# Supplementary Note: Sequential Redesign of a 70-Residue Minibinder Against Ribulose-Phosphate 3-Epimerase

The target is ribulose-phosphate 3-epimerase from Candidatus Vogelbacteria.

Target sequence: MELVPAIIAHTGSEAMDKIGLIEGQAEWAHLDIMDGQFAPTVSWQTPDDLELVEGRIKLEAHLMINEPERVLPEWLPVVDRVIVHFEAVTDLEEVIETFKLHRNELGVALLLETPVEALKEYWSGISFVNLLSIKKIGYHGEPFDKRVLDKIKALRQLAPSVTISVDGGINLENARAVMAAGADRLVVGGALWNASDLQQAINSFRSLN

Starting binder sequence: MSKELRKEFEKLYKKYFRLEQKNGDDFTEEEAEEIKKEMQDFLKEMGLEATSPVEAMKAFMEKYYKEKNQ

Predicted complex (target, then binder):
Amino acid sequence: MELVPAIIAHTGSEAMDKIGLIEGQAEWAHLDIMDGQFAPTVSWQTPDDLELVEGRIKLEAHLMINEPERVLPEWLPVVDRVIVHFEAVTDLEEVIETFKLHRNELGVALLLETPVEALKEYWSGISFVNLLSIKKIGYHGEPFDKRVLDKIKALRQLAPSVTISVDGGINLENARAVMAAGADRLVVGGALWNASDLQQAINSFRSLN
Amino acid sequence: MSKELRKEFEKLYKKYFRLEQKNGDDFTEEEAEEIKKEMQDFLKEMGLEATSPVEAMKAFMEKYYKEKNQ
């Protein structure tokens, strides 16, 4: 299991501060990017700011953006992975073809209600799937929804070798159930950033097996 | 043919999904009704009905893969 700290930031300064706090503590930073249209919240979304990271940590941009193809040229040069939502892309097949021309890895996110079968024709072009485990995206503190456990199991059966990230409401109480269902990566936000000791919280997740 | 049908459904699903989200998107009443009608007409040809994007996705995928597995 891999812990992936999730970052929501409203300014470039906040984004850089949070990235700095997890450098050396996790291999990946998951950046939640929201346009106020696909998700109800607007976040920091100035990819050029990430040039300051200079490869000190691997970056994945979770684009909660309608028609994310419009912004791929800005994000691809500065992150290692891009996650687009199936529900937001114009044409997933064309996104897959675009990524064949770039060094970046492509992840595809599904909202809780979207069945994993929607991706059945696309497995060969996707590096991983990001399953949302909350009903309402774009907010901190949304509760974990146990319905994702059946989705994880269904996805593992449908595509046994796919890497599965689970994103939303994950804490120390539900993490083992998520891993036991077949998740490979835990994307964790509030349980890390709301802890009294960030380093201790990260270590608690990383010690799970 | 079934790849083309799936891609057409995906296009209609995404338009319908954005209509239901209403997060900053502006749709006129006419645009909203046209989007709903397009999905309703598409589903009706398959003997399906739905009142939300989520219901449409579940119904279409169940029928699509049931027929593909024959």

All structures and binding outcomes below are computed by a model, not measured.

## 1. Y13F + N23V

The first mutant changes two binder residues: Y13, in helix 1, and N23, in the loop that follows it. Predicted binding is stronger, and both swaps are carried forward. Y13 lies against the target's F86 and E87 and hydrogen-bonds to T114; F13 keeps the packing and drops the hydrogen bond. N23 hydrogen-bonds to the backbone of Q37 and touches Q37, A39 and P40; V23 keeps only the touching. Binder K14 also comes to rest on F86. One plausible reading is that a purely nonpolar ring suits the surface of F86, but the two swaps are not separated.

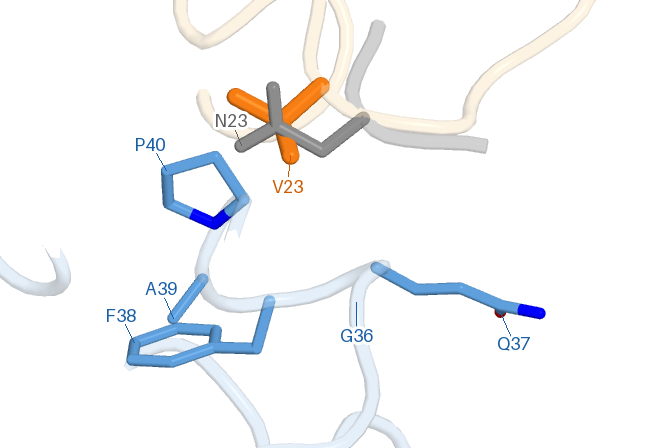
Close-up of N23V near target residues Q37, F38, A39 and P40, with the old side chain gray, the new one orange and the target blue. These views use one predicted model apiece and draw its polar contacts as dashes; the discussion ignores those that don't recur across predictions.

## 2. K22V + V23N

This mutant replaces K22, near the end of helix 1, with valine, and returns loop position 23 to asparagine. It is predicted to bind better than the working design, so it takes its place. K22 has no lasting target contact, whereas V22 packs against P40. V23 gives up its contacts with Q37 and A39; N23 stays on P40 and hydrogen-bonds to its backbone. Nearby, binder Q21 gains contact with F38 and a hydrogen bond to N66. Valine beside proline is a sensible nonpolar match, which may be part of the gain. Position 23 has now changed in both directions within improved mutants, so its own preference remains unclear.

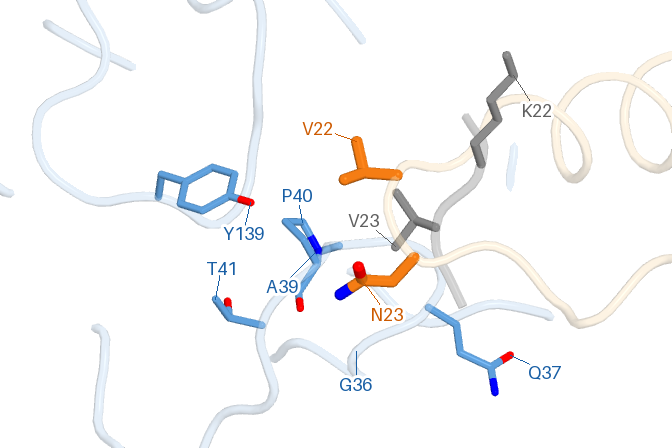
Close-up of K22V and V23N near target residues Q37, A39 and P40.

## 3. R18K + Q21Y + E45K + V54Q

Four swaps come together here: R18K and Q21Y in helix 1, E45K in helix 2 and V54Q in helix 3. The mutant is expected to help binding, and all four swaps are kept. R18 forms a salt bridge with E67; K18 trades it for packing on F38 and hydrogen bonds to N66 and the backbone of E87. Q21 leaves F38 and N66, and Y21 settles on E113. V54 only packs on E113, while Q54 also hydrogen-bonds to that residue's side chain and backbone and reaches P115. Position 45 touches nothing on the target before or after.

The binder also shifts its pose, bringing R6 into a salt bridge with E121 while F13 leaves E87 and V22 leaves P40. Glutamine's polar side chain suits E113 better than valine's, a likely contributor, though no swap is tested alone.

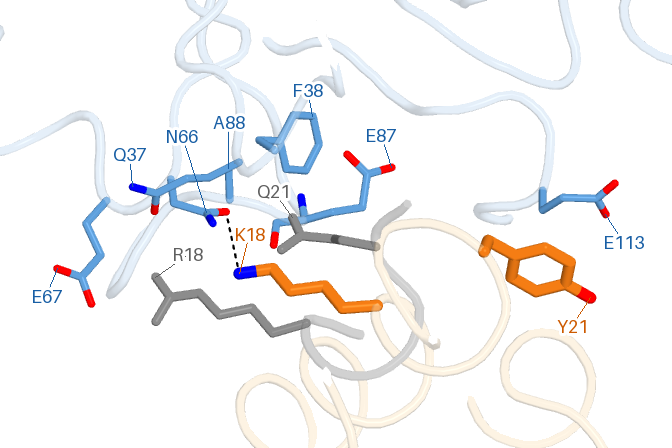
Close-up of R18K and Q21Y near target residues F38, N66, E67, E87 and E113.

## 4. F17Y + V22A

Both swaps are in helix 1: F17 becomes tyrosine and V22 becomes alanine. The pair is predicted to destabilize the complex severely, so the working design is unchanged. F17 packs on E87, L111, E113 and T114; Y17 holds only the first two. V22, which rests on F38 since the pose shift, becomes an alanine with no lasting contact. The salt bridge from R6 to E121 and the hydrogen bond from K18 to N66 also disappear. Alanine is probably too small to cover F38, but the share of the loss due to each swap is unknown.

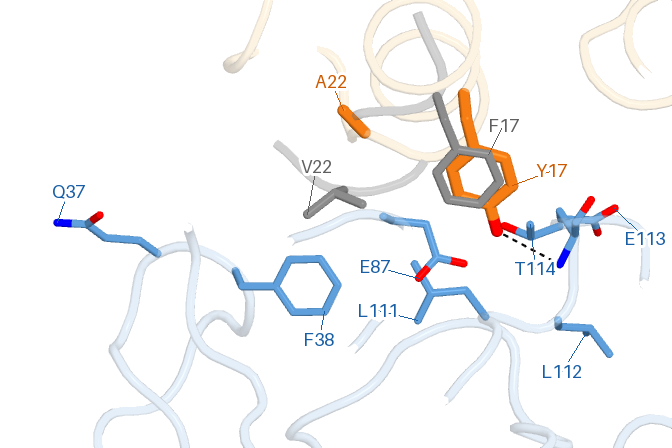
Close-up of F17Y and V22A near target residues F38, E87, L111, E113 and T114.

## 5. F13M + Y65S

This mutant places methionine at position 13 in helix 1 and serine at position 65 in helix 3. Predicted binding is much weaker, and neither swap is retained. F13 packs on F86 and T114, but M13 makes no steady contact. Y65 packs on K120 and E121 and hydrogen-bonds to both the side chain and backbone of E121; S65 keeps only some packing on K120. R6 loses its salt bridge with E121, and F17 moves off E87 and L111 towards P115. Serine is much smaller than tyrosine, which would explain the contacts lost at that end.

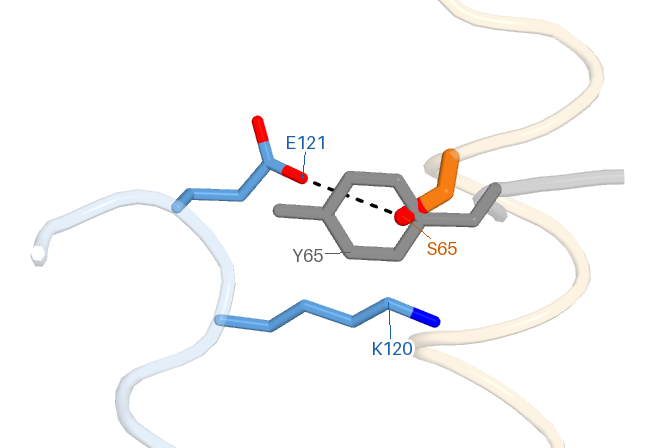
Close-up of Y65S near target residues K120 and E121.

## 6. K3R + E10I + N23H + Q54N

Four positions change: K3 and E10 in helix 1, N23 in the loop and Q54 in helix 3. The mutant is predicted to bind far worse, and the working design stays. Before the swaps, K3 pairs with E93, E10 packs on F86 and Y122 and hydrogen-bonds to Y122, N23 makes only marginal contact with Q37, and Q54 bonds to E113 while packing on P115. The model does not place the mutant reliably, so its new contacts cannot be read. Isoleucine cannot replace the hydrogen bond that E10 makes to Y122, a possible part of the cost.

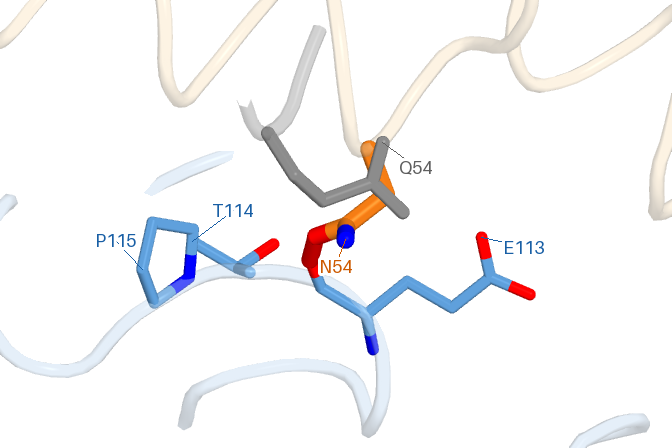
Close-up of Q54N near target residues E113, T114 and P115.

## 7. R6F + K14Y

Two positively charged helix 1 residues become aromatic in this mutant. The change is expected to hurt binding badly, and it is set aside. In the working design, R6 packs on E121 and forms a salt bridge with it, while K14 lies along F86 and E87 and hydrogen-bonds to the backbone of V89. No dependable pose emerges for the mutant, leaving the fate of these contacts open. Losing a positive charge opposite E121 is a reasonable partial explanation, since phenylalanine cannot form a salt bridge.

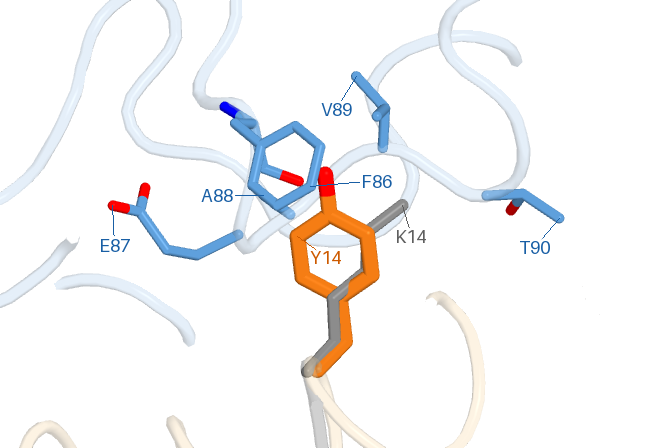
Close-up of K14Y, laid onto the earlier design's pose, near target residues F86, E87 and V89.

## 8. R6E + F13Y + K18R + K68H

Three swaps fall in helix 1, R6E, F13Y and K18R, and the fourth, K68H, lies near the end of helix 3. Together they are predicted to weaken binding greatly, so none is adopted. R6 and K68 both form salt bridges with E121, F13 packs on F86 and T114, and K18 touches F38 while bonding to N66 and the backbone of E87. The mutant's predicted placement is too uncertain to show replacements. The clearest liability is charge: R6E puts a negative side chain where a positive one faces E121.

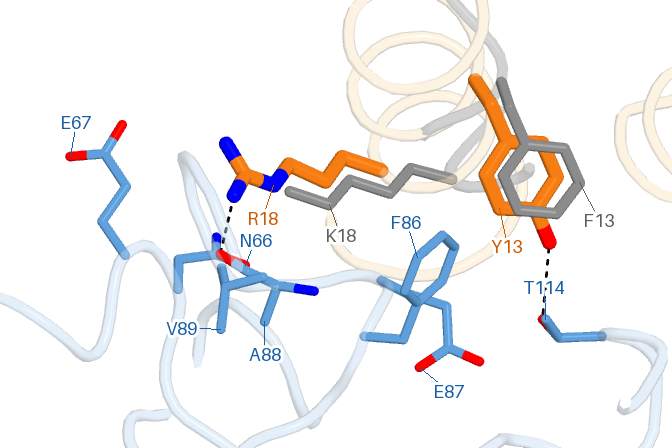
Close-up of F13Y and K18R near target residues N66, F86, E87 and T114.

## 9. E10D + F17I + K58E + Y65K

This mutant alters E10 and F17 in helix 1, and K58 and Y65 in helix 3. It is predicted to bind much worse; the working design holds its place. D10 still packs on F86 but loses Y122 altogether. I17 retains E113 and gives up E87, L111 and T114. K58 packs on P115 and E117, whereas E58 has no steady contact. K65 has only a faint contact with K120, and the bonds to E121 are gone. R6 also leaves E121 for the backbone of A118. Like charges may contribute at two points, E58 near E117 and K65 near K120.

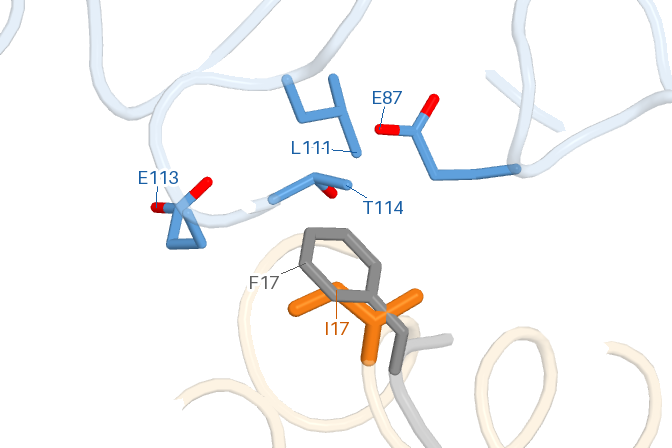
Close-up of F17I near target residues E87, L111, E113 and T114.

## 10. F17Y + Y65D

Tyrosine returns to position 17 in helix 1, this time alongside aspartate at position 65 in helix 3. The combination is predicted to destabilize the complex strongly and is not carried forward. Y17 stays on L111, E113 and T114 and gains a hydrogen bond to the backbone of E113, but it loses E87. D65 forms a salt bridge with K120 yet sits close to E121, whose charge is also negative. K68 newly packs on E121, while K18 and Q54 each lose a backbone hydrogen bond. Repulsion between D65 and E121 probably offsets some of the benefit of pairing with K120.

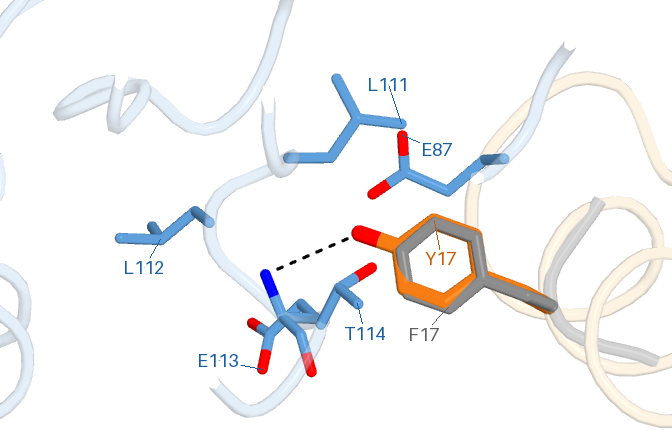
Close-up of F17Y near target residues E87, L111, E113 and T114.

## 11. L12R + K18R + Y21E + K58L

Helix 1 takes three swaps, at L12, K18 and Y21, and helix 3 takes one, at K58. Predicted binding drops sharply, and the working design remains in use. L12 has no steady target contact; K18 reaches F38, N66 and the backbone of E87; Y21 packs on E113; K58 packs on P115 and E117. The mutant's pose is not trustworthy enough to compare contact by contact. Y21E would set a negative charge near E113, an unfavorable pairing that may add to the loss.

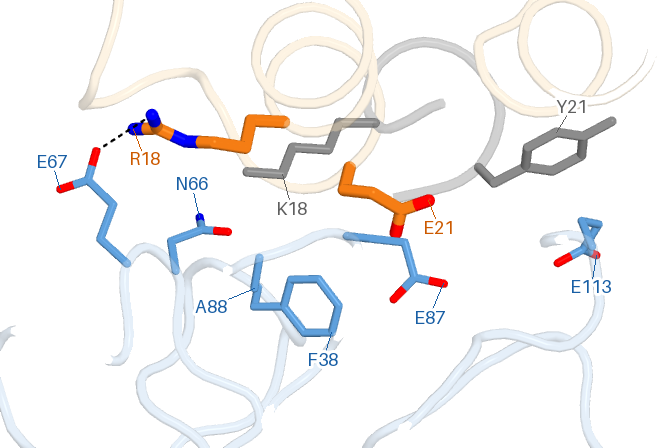
Close-up of K18R and Y21E near target residues F38, N66, E87 and E113.

## 12. K3I + E10A

Two charged residues of helix 1 become nonpolar: K3 turns into isoleucine and E10 into alanine. This mutant is expected to bind far less well, and both original residues stay. K3 packs on E93 and forms a salt bridge with it, while E10 packs on F86 and Y122 and hydrogen-bonds to Y122. The model offers no clear pose for the altered binder. Neither new side chain can make the polar interactions of the old one, which fits the predicted loss without dividing it between them.

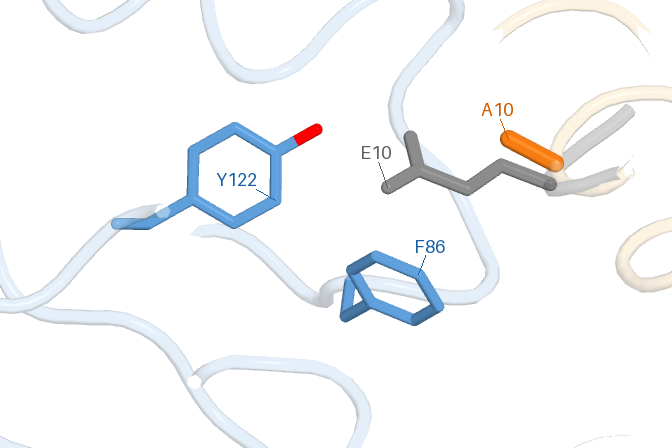
Close-up of E10A, laid onto the earlier design's pose, near target residues F86 and Y122.

## 13. K3H + E10N

The same two helix 1 positions now receive polar side chains, histidine at 3 and asparagine at 10. Predicted binding is again much weaker, and the working design does not change. H3 still packs on E93 and hydrogen-bonds to it, but the salt bridge is lost. N10 keeps F86 and the hydrogen bond to Y122 while losing its packing on Y122. R6 trades its packing on E121 for backbone bonds to A118 and K120. With so many contacts surviving or replaced, the list does not fully explain so large a drop; the weaker charge pairing at E93 may be one factor.

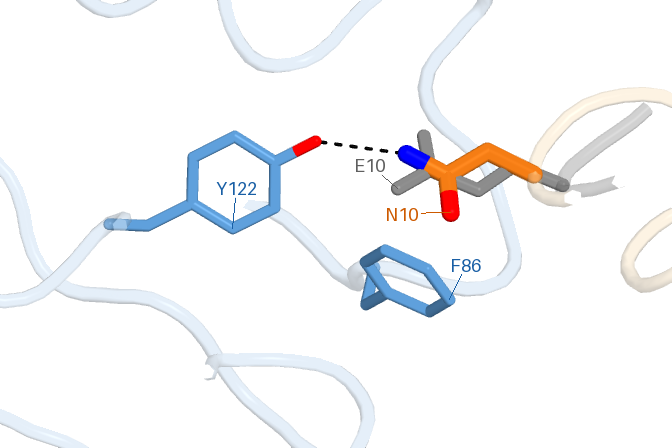
Close-up of E10N near target residues F86 and Y122.

## 14. F17N + M57P

Asparagine replaces F17 in helix 1, and proline replaces M57 in helix 3. The pair is predicted to destabilize the complex heavily and is rejected. F17 covers E87, L111, E113 and T114, and M57 packs on F86, P115 and A118. The mutant has no pose firm enough to interpret. Proline commonly disrupts helices, so M57P may disturb the binder itself as well as remove a contact, while asparagine is a poor nonpolar substitute for phenylalanine.

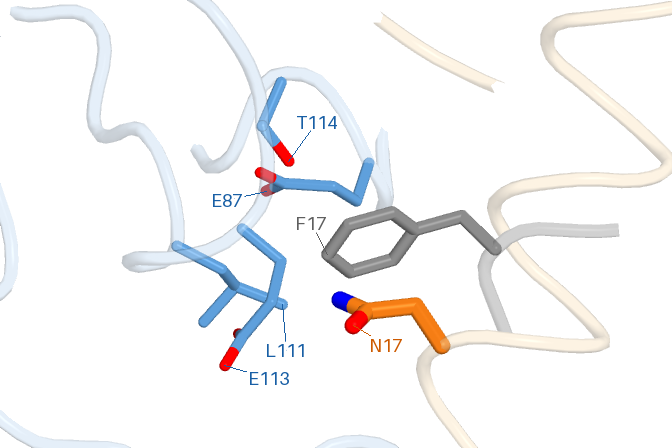
Close-up of F17N near target residues E87, L111, E113 and T114.

## 15. K7R + E10M + V22L + M61K

Three of these swaps, K7R, E10M and V22L, are in helix 1, and M61K is in helix 3. The mutant is predicted to bind far worse, leaving the working design in place. K7 forms salt bridges with D91 and E93, E10 packs on F86 and Y122 and bonds to Y122, V22 rests on F38, and M61 packs on E117. Where these side chains go in the mutant cannot be judged from its uncertain pose. K7R and M61K offer positive charge near acidic residues, so charge alone does not account for the result; losing E10's polar group may matter.

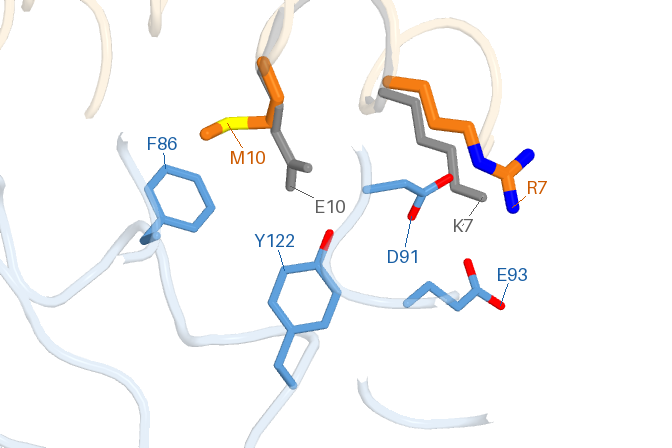
Close-up of K7R and E10M, laid onto the earlier design's pose, near target residues F86, D91, E93 and Y122.

## Final design and what this target wants

The best design overall is the mutant from section 3, predicted to bind far better than the start. It differs from the starting binder by Y13F, R18K, Q21Y, K22V, E45K and V54Q.

Final binder sequence: MSKELRKEFEKLFKKYFKLEYVNGDDFTEEEAEEIKKEMQDFLKKMGLEATSPQEAMKAFMEKYYKEKNQ

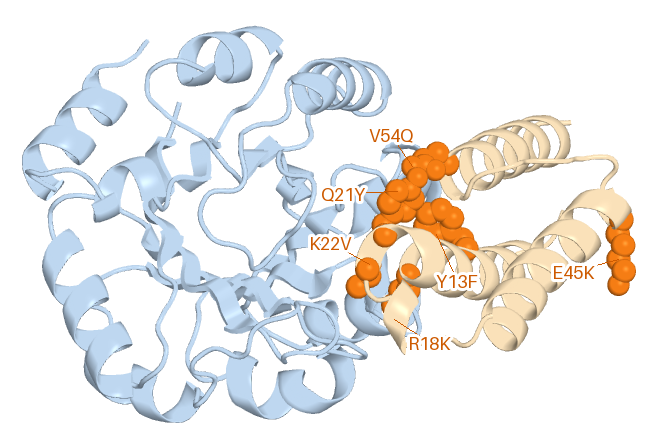
The whole final complex, with the target pale blue, the binder pale orange and the side chains that differ from the start shown as orange spheres.

The predictions favor a binder whose helix 1 carries positive charge towards the target's acidic residues: K3 and K7 for D91 and E93, and R6 for E121, with K68 of helix 3 adding a second partner for E121. Between these charges, E10 appears to need both its length and its polar end to serve F86 and Y122; every replacement tried there accompanies a large predicted loss, though always with other swaps.

Nonpolar side chains suit the middle of the interface. Phenylalanine is favored at 13, against F86 and T114, and at 17, against E87, L111, E113 and T114. Valine at 22 suits F38, and M57 covers F86, P115 and A118. Lysine at 18 is the better-supported choice for reaching N66 and the backbone of E87, since both returns to arginine belong to much weaker mutants. In helix 3, Q54 serves E113 and Y65 serves E121, each through hydrogen bonds as well as packing.

The patterns to avoid are negative charge facing E113, E117 or E121, small side chains at 22 or 65, and proline within helix 3. These cautions remain provisional, because every mutant combines swaps and none isolates a single position. Position 23 is the least settled, having changed both ways in improved mutants.